Biochemist: The target is a tetratricopeptide repeat-containing protein from Nitrosomonas aestuarii: MKQLRGEFPDGLLDQAIEALQQGETDQADSLFQQIENEGEGHIKRVAEAAFQRGKIAQDAIRYTDALEHYENAVRLQPYNTLHLNEAGLLHHTLANYKKAIAYFELVLATLEKFLGKDHPNTRTVQTNLDAAQTALSQSQRD

The starting minibinder is: MKTIEEKILEALEEKGGMESLVDLLEEVKDGKDRKRILEVVEEIASKGITAREFKKEGKKVLKKRR

The predicted pose of the binder on its target:
Amino acid sequence: MKQLRGEFPDGLLDQAIEALQQGETDQADSLFQQIENEGEGHIKRVAEAAFQRGKIAQDAIRYTDALEHYENAVRLQPYNTLHLNEAGLLHHTLANYKKAIAYFELVLATLEKFLGKDHPNTRTVQTNLDAAQTALSQSQRD
Amino acid sequence: MKTIEEKILEALEEKGGMESLVDLLEEVKDGKDRKRILEVVEEIASKGITAREFKKEGKKVLKKRR
């Protein structure tokens, strides 16, 4: 059985370096570009896996693990608004209302810019933000 | 004494990307300062950049001369 192609970028790297050493600059540049493209694909897949592991751990009520996994996803894809929104929702569940608000504010700023205030996703995040702000206000009345 | 721009720069230097700004937003209470943080995020996001570039672009946005 062949090994998975995404696991062996070093083979392609060796080819690119060999092409460079032989003065085949156009071929070397093309191979380096392919390595960059595969790396971006791997990073995306790793971020998606981390996000799903966060969801699994959250469903199992392993919240410390879930936060770690969501943080990994956010570090790999910092602009993924789905990842950020779910991290905010977990913080809300844990009564970390200020942090949930911060996550939702960042998502909202991004979505308003790209989708507009009336987009369903933008409205959903606005609802999440409002709920977290209300929860914070109620928690401070005591 | 630190300006909001200095606090944003420090957050980007100490930690990567969006997590650093989440932490800063949790600490900052002033509405104008919070709005400034969100404006920086909007400008960075509009450039569609990687996590590494996020720090570099954030610094450029804050150090714009005019």

Structural biologist: All structures and effects on binding here are a model's predictions, presumably reasonable but not measured.

Biochemist: Is predicted binding preserved, improved or reduced following M18K+E26P+E42D?

Structural biologist: Reduced, with no reliable placement of the binder. Originally, binder Met18 rests against target Pro78, Tyr79, Leu84 and Leu106, binder Glu26 pairs with target Lys99, and binder Glu42 touches target Ala109. A charge in that hydrophobic patch or a proline in helix 2 could be costly.

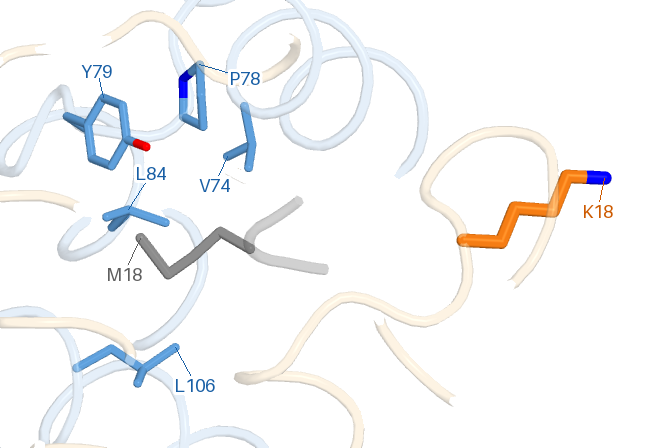
M18K overlaid on the parent pose near target Pro78, Tyr79 and Leu106, with the old side chain gray, the new orange and target residues blue. These views use one predicted model apiece and draw its polar contacts as dashes; the text counts only contacts that most of the models share.

Biochemist: In the model, does D23Q+E26W tighten or loosen the complex?

Structural biologist: It loosens it. Both original helix 2 residues form salt bridges with target Lys99, which neutral replacements cannot do. That may matter, but the mutant's pose is uncertain.

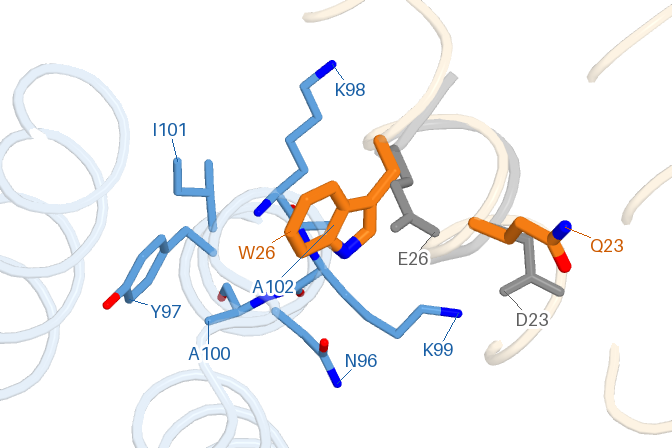
D23Q+E26W overlaid on the parent pose near target Lys98 and Lys99.

Biochemist: Is L25A+E26D expected to bind less well than the parent sequence?

Structural biologist: Yes, less well. Binder Leu25 covers target Ala102 and Leu106, while binder Glu26 lies along target Lys98 and Lys99. Shorter side chains may fall short, though no dependable pose confirms this.

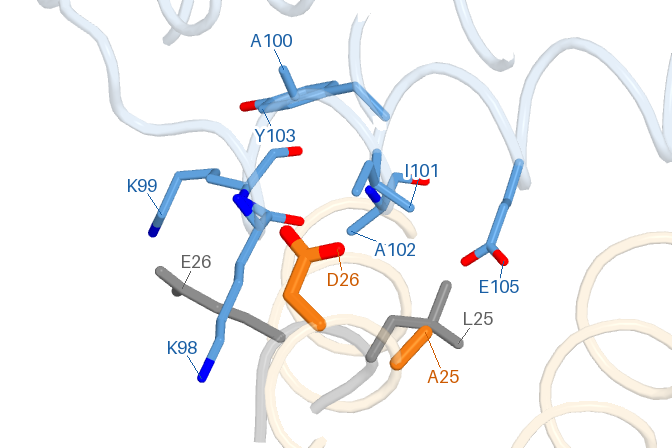
L25A+E26D overlaid on the parent pose near target Lys99 and Ala102.

Biochemist: What should L25M+E26Y do to complex formation?

Structural biologist: It is predicted to be disfavoured. Flexible methionine replaces the leucine against target Leu106, and a bulky ring replaces the acid beside target Lys99. The new contacts are too uncertain to blame either.

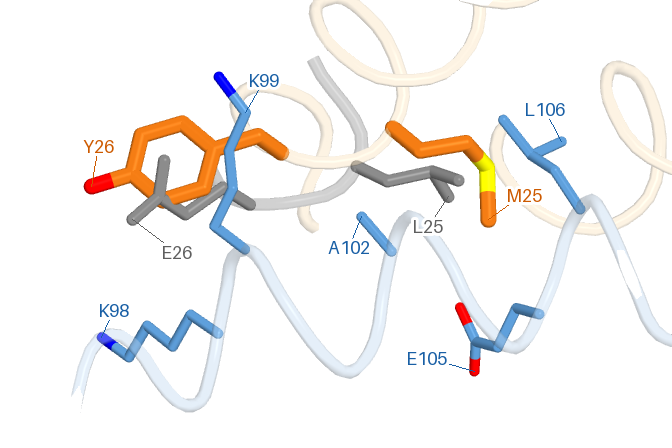
L25M+E26Y beside target Lys98, Lys99, Ala102 and Leu106.

Biochemist: Does D23Y+E26V+L38W preserve, improve or reduce predicted binding?

Structural biologist: It reduces it, leaving the placement unresolved. The acids facing target Lys99 disappear, and tryptophan may crowd the spot where binder Leu38, in helix 3, meets target Glu105 and Leu106.

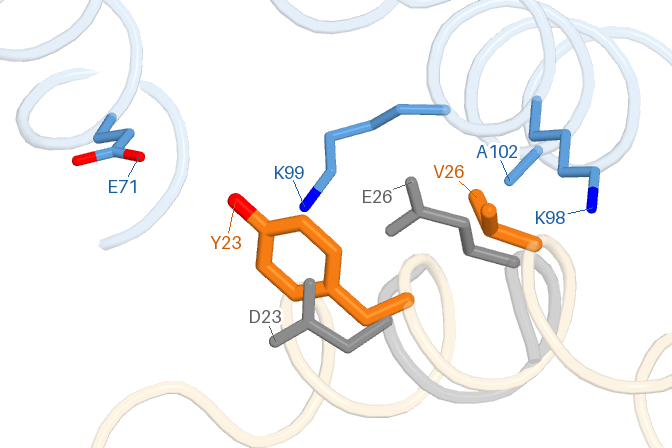
D23Y+E26V overlaid on the parent pose near target Lys98 and Lys99.

Biochemist: Is the modelled complex tighter or looser with E26D+L38F?

Structural biologist: Looser, with no trustworthy pose. Aspartate keeps the charge facing target Lys99 but has less reach, and phenylalanine may fit against target Glu105 and Leu106 less neatly than leucine. The starting design remains the parent sequence.

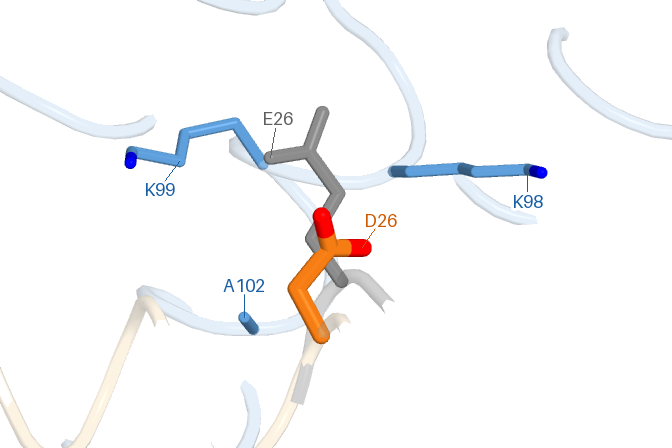
E26D beside target Lys98, Lys99 and Ala102.

Biochemist: Is the G16N+I44A mutant predicted to bind less well than the parent sequence?

Structural biologist: No, far better, and both edits carry forward. In a binder loop, Gly16 has no steady contact, whereas Asn16 hydrogen-bonds to the backbone of target Glu71 and leans on target Arg75. Shrinking binder Ile44 nearly removes its contact with target Tyr79.

Binder Glu19 trades its salt bridge with target Arg75 for a hydrogen bond to target Tyr103, binder Glu42 reaches target Lys113, and binder Met18 leaves target Tyr79 and Leu106. Anchoring the loop plausibly helps, but neither edit is tested alone.

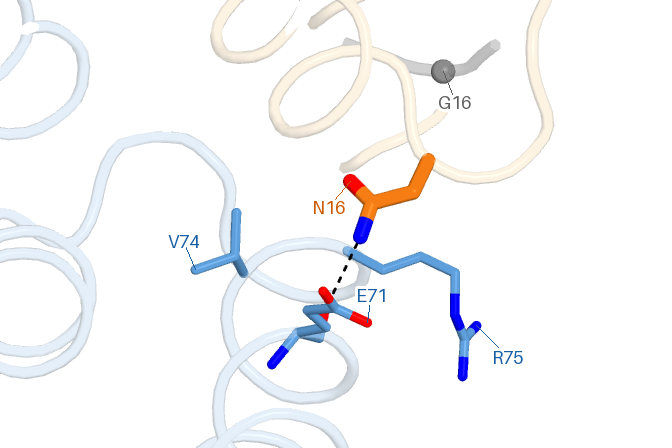
G16N beside target Glu71, Val74 and Arg75.

Biochemist: Predict the effect of E19D+R34Q on complex formation.

Structural biologist: It is predicted to be strongly disfavoured, with no clear pose. Glutamine cannot keep binder Arg34's salt bridge to target Glu105, and shortening binder Glu19 may put target Tyr103 out of reach.

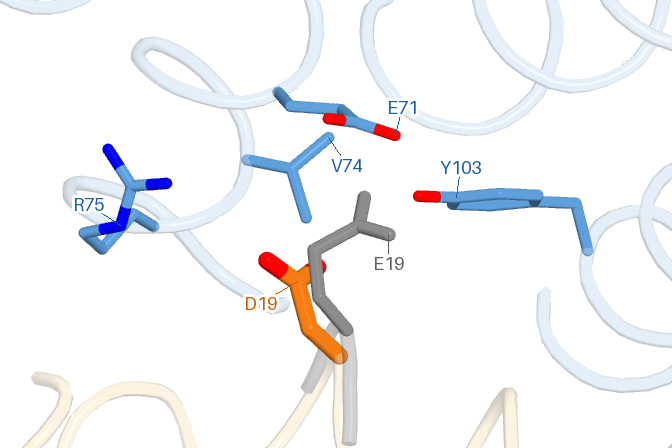
E19D beside target Glu71, Arg75 and Tyr103.

Biochemist: Is computed binding preserved, improved or reduced after E19M+E42W?

Structural biologist: Greatly reduced. Methionine removes a like charge near target Glu71 but gives up the carboxylate bonded to target Tyr103, while tryptophan adds bulk near target Lys113. Without a credible pose, the cause stays open.

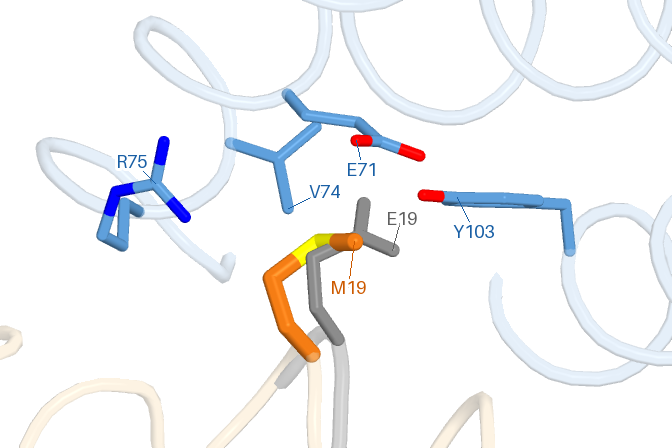
E19M beside target Glu71, Arg75 and Tyr103.

Biochemist: Does K15Q+V22W bind less well than the parent sequence in the model?

Structural biologist: Yes, far less well, and its placement is doubtful. Glutamine removes binder Lys15's positive charge beside target Arg75, which seems harmless. Binder Val22 nestles against target Lys99 and Tyr103, where tryptophan may be too large.

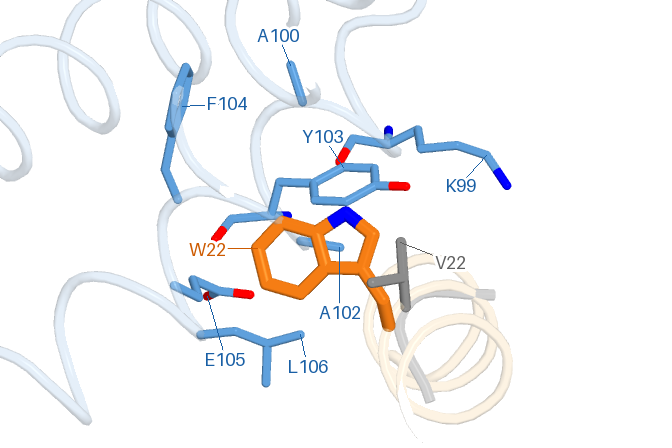
V22W overlaid on the parent pose near target Lys99, Tyr103 and Leu106.

Biochemist: How should K15A+T50I+A51M affect complex formation?

Structural biologist: It is predicted to be heavily disfavoured. Binder Ala15 only grazes target Arg75, which lysine lies against, and binder position 50 switches from target Glu40 to target Ile43. Binder Met51 presses on target Arg75 and Pro78, which alanine merely brushes, and binder Glu43 gains a salt bridge to target Lys113. These contacts do not explain so large a loss.

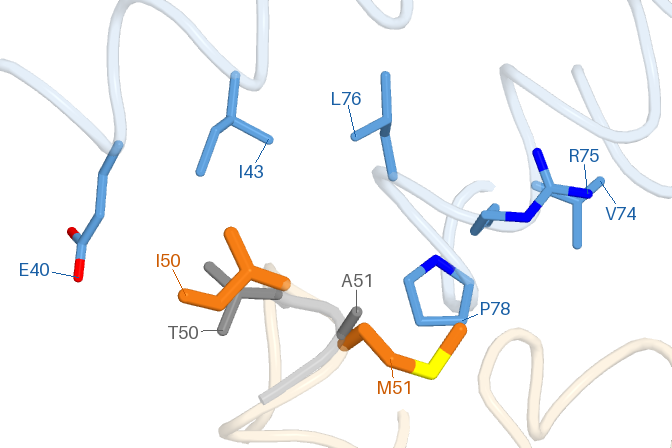
T50I+A51M beside target Glu40, Ile43, Arg75 and Pro78.

Biochemist: Does E19K+V41R+A44R tighten or loosen the modelled complex?

Structural biologist: It loosens it, and the binder shifts. Binder Lys19 still touches target Glu71 but loses the bond to target Tyr103. Binder Arg41 keeps valine's contact with target Leu106, reaches target Tyr79, and hydrogen-bonds to the target's Leu106 backbone and Thr110. Binder Arg44, like alanine, hardly meets target Tyr79. The new bonds may not repay the cost of placing charge on a hydrophobic surface.

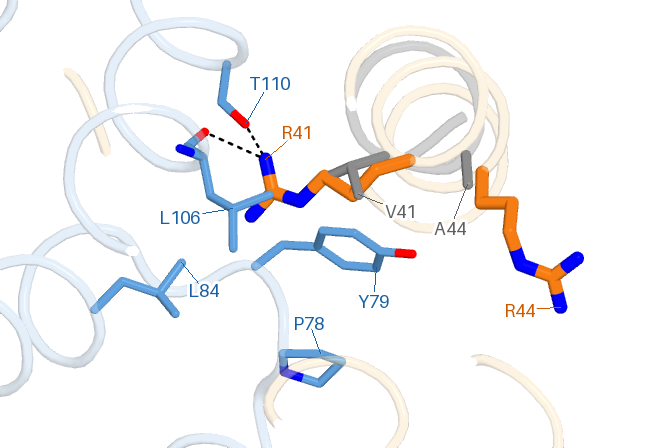
V41R+A44R beside target Tyr79, Leu106 and Thr110.

Biochemist: Is N16E+E42K expected to bind less well than the parent sequence?

Structural biologist: Yes, less well. Binder Glu16 forms a salt bridge with target Arg75 but loses the hydrogen bond to target Glu71's backbone. Binder Lys42 keeps contact with target Lys113 and adds target Ala109, while binder Glu43 pairs with that same target lysine. Asparagine's backbone bond may be worth more than these gains.

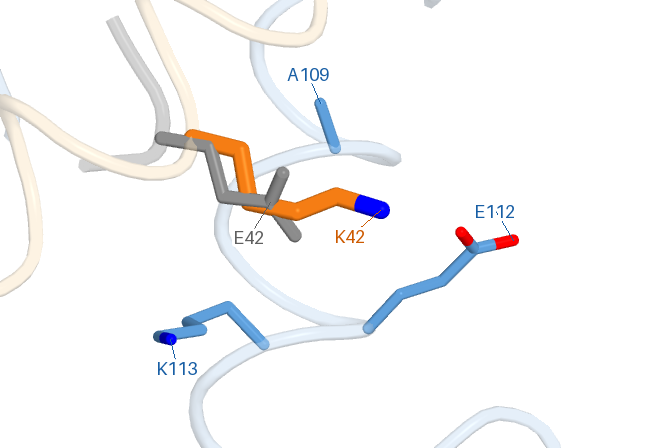
E42K beside target Ala109, Glu112 and Lys113.

Biochemist: What is the prediction for complex formation with K15E+E42R?

Structural biologist: It is predicted to be favoured, and this mutant becomes the parent sequence. Binder Glu15 stays against target Arg75 without lysine's like charge. Binder Arg42 still touches target Lys113, adding a backbone hydrogen bond there and a salt bridge to target Glu112. Binder Met18 regains target Tyr79 and Leu106, and binder Ala45 meets target Phe114. Better charge matching at either edited site could be responsible.

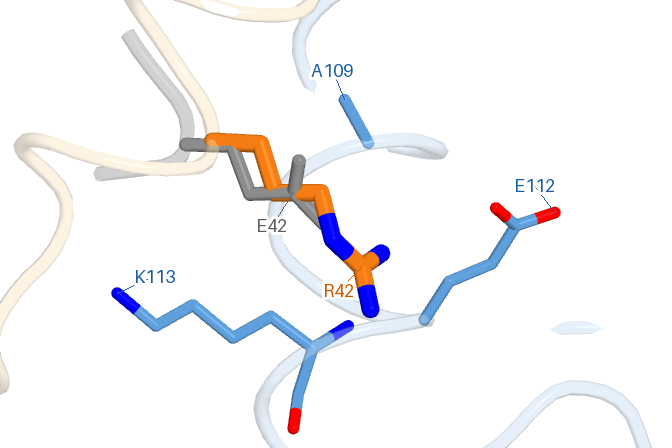
E42R beside target Ala109, Glu112 and Lys113.

Biochemist: Is predicted binding preserved, improved or reduced by L38E+A51K?

Structural biologist: Sharply reduced, with no convincing pose. An acid replacing binder Leu38 may repel target Glu105 and suit target Leu106 poorly. Lysine also brings bulk and charge where binder Ala51 meets target Pro78.

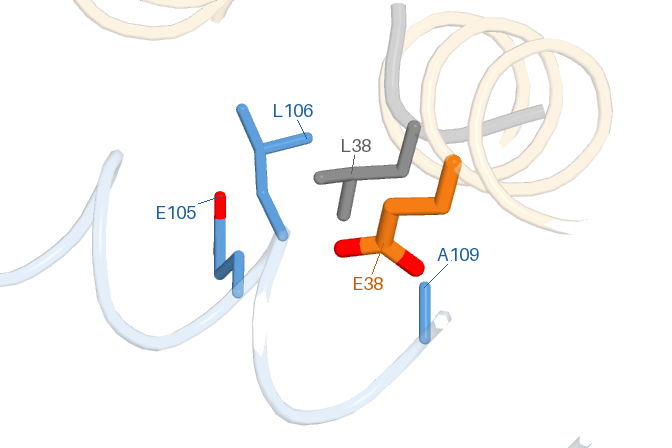
L38E beside target Glu105, Leu106 and Ala109.

Biochemist: In the model, does V22A+E26A+A44F tighten or loosen the complex?

Structural biologist: It tightens it, and the edits are kept. Binder Ala22 retains target Lys99 and Tyr103 but loses target Leu106. Binder Ala26 still touches target Lys98 and Lys99, so the salt bridge from this position appears dispensable here. Binder Phe44 makes a backbone hydrogen bond to target Tyr79, which alanine only skims.

Binder Val41 and Arg42 gain target Ala109, and binder Ala45 gains target Thr110, although other contacts go, including binder Glu19's bond to target Tyr103. Small, helix-friendly alanines may let the helices settle better, but the edits' contributions cannot be separated.

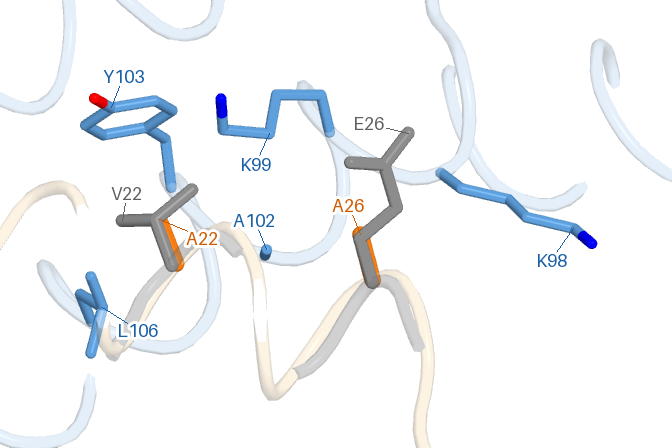
V22A+E26A beside target Lys98, Lys99, Ala102 and Tyr103.

Biochemist: Which design is best overall?

Structural biologist: The one carrying K15E+G16N+V22A+E26A+E42R+I44F, predicted to bind far better than the start, with a confidently modelled interface: MKTIEEKILEALEEENGMESLADLLAEVKDGKDRKRILEVVREFASKGITAREFKKEGKKVLKKRR

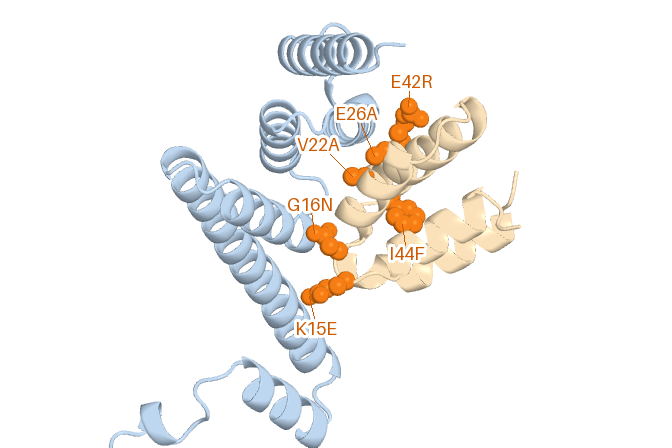
The final complex, with the target pale blue, the binder pale orange and side chains that differ from the start as orange spheres.

Biochemist: What does this target want from a binder?

Structural biologist: The predictions favor nonpolar cover for target Pro78, Tyr79 and Leu106, supplied by binder Met18, Leu25, Val41, Ala45, Ala51 and Phe54, with backbone hydrogen bonds linking binder Phe44 and Ile49 to that tyrosine. They also favor alanines at binder positions 22 and 26, an asparagine at 16 to reach the target's backbone, and an acid at 15 beside target Arg75. Salt bridges complete the interface: binder Glu19 and Asp23 with target Lys99, binder Arg34 with target Glu105, and binder Arg42 with target Glu112.

They disfavor mutants with charge at binder positions 18, 38 or 41, aromatic bulk at 22, 26 or 38, long side chains at 51, or proline in helix 2. Since every mutant combines edits, each of these preferences is an inference.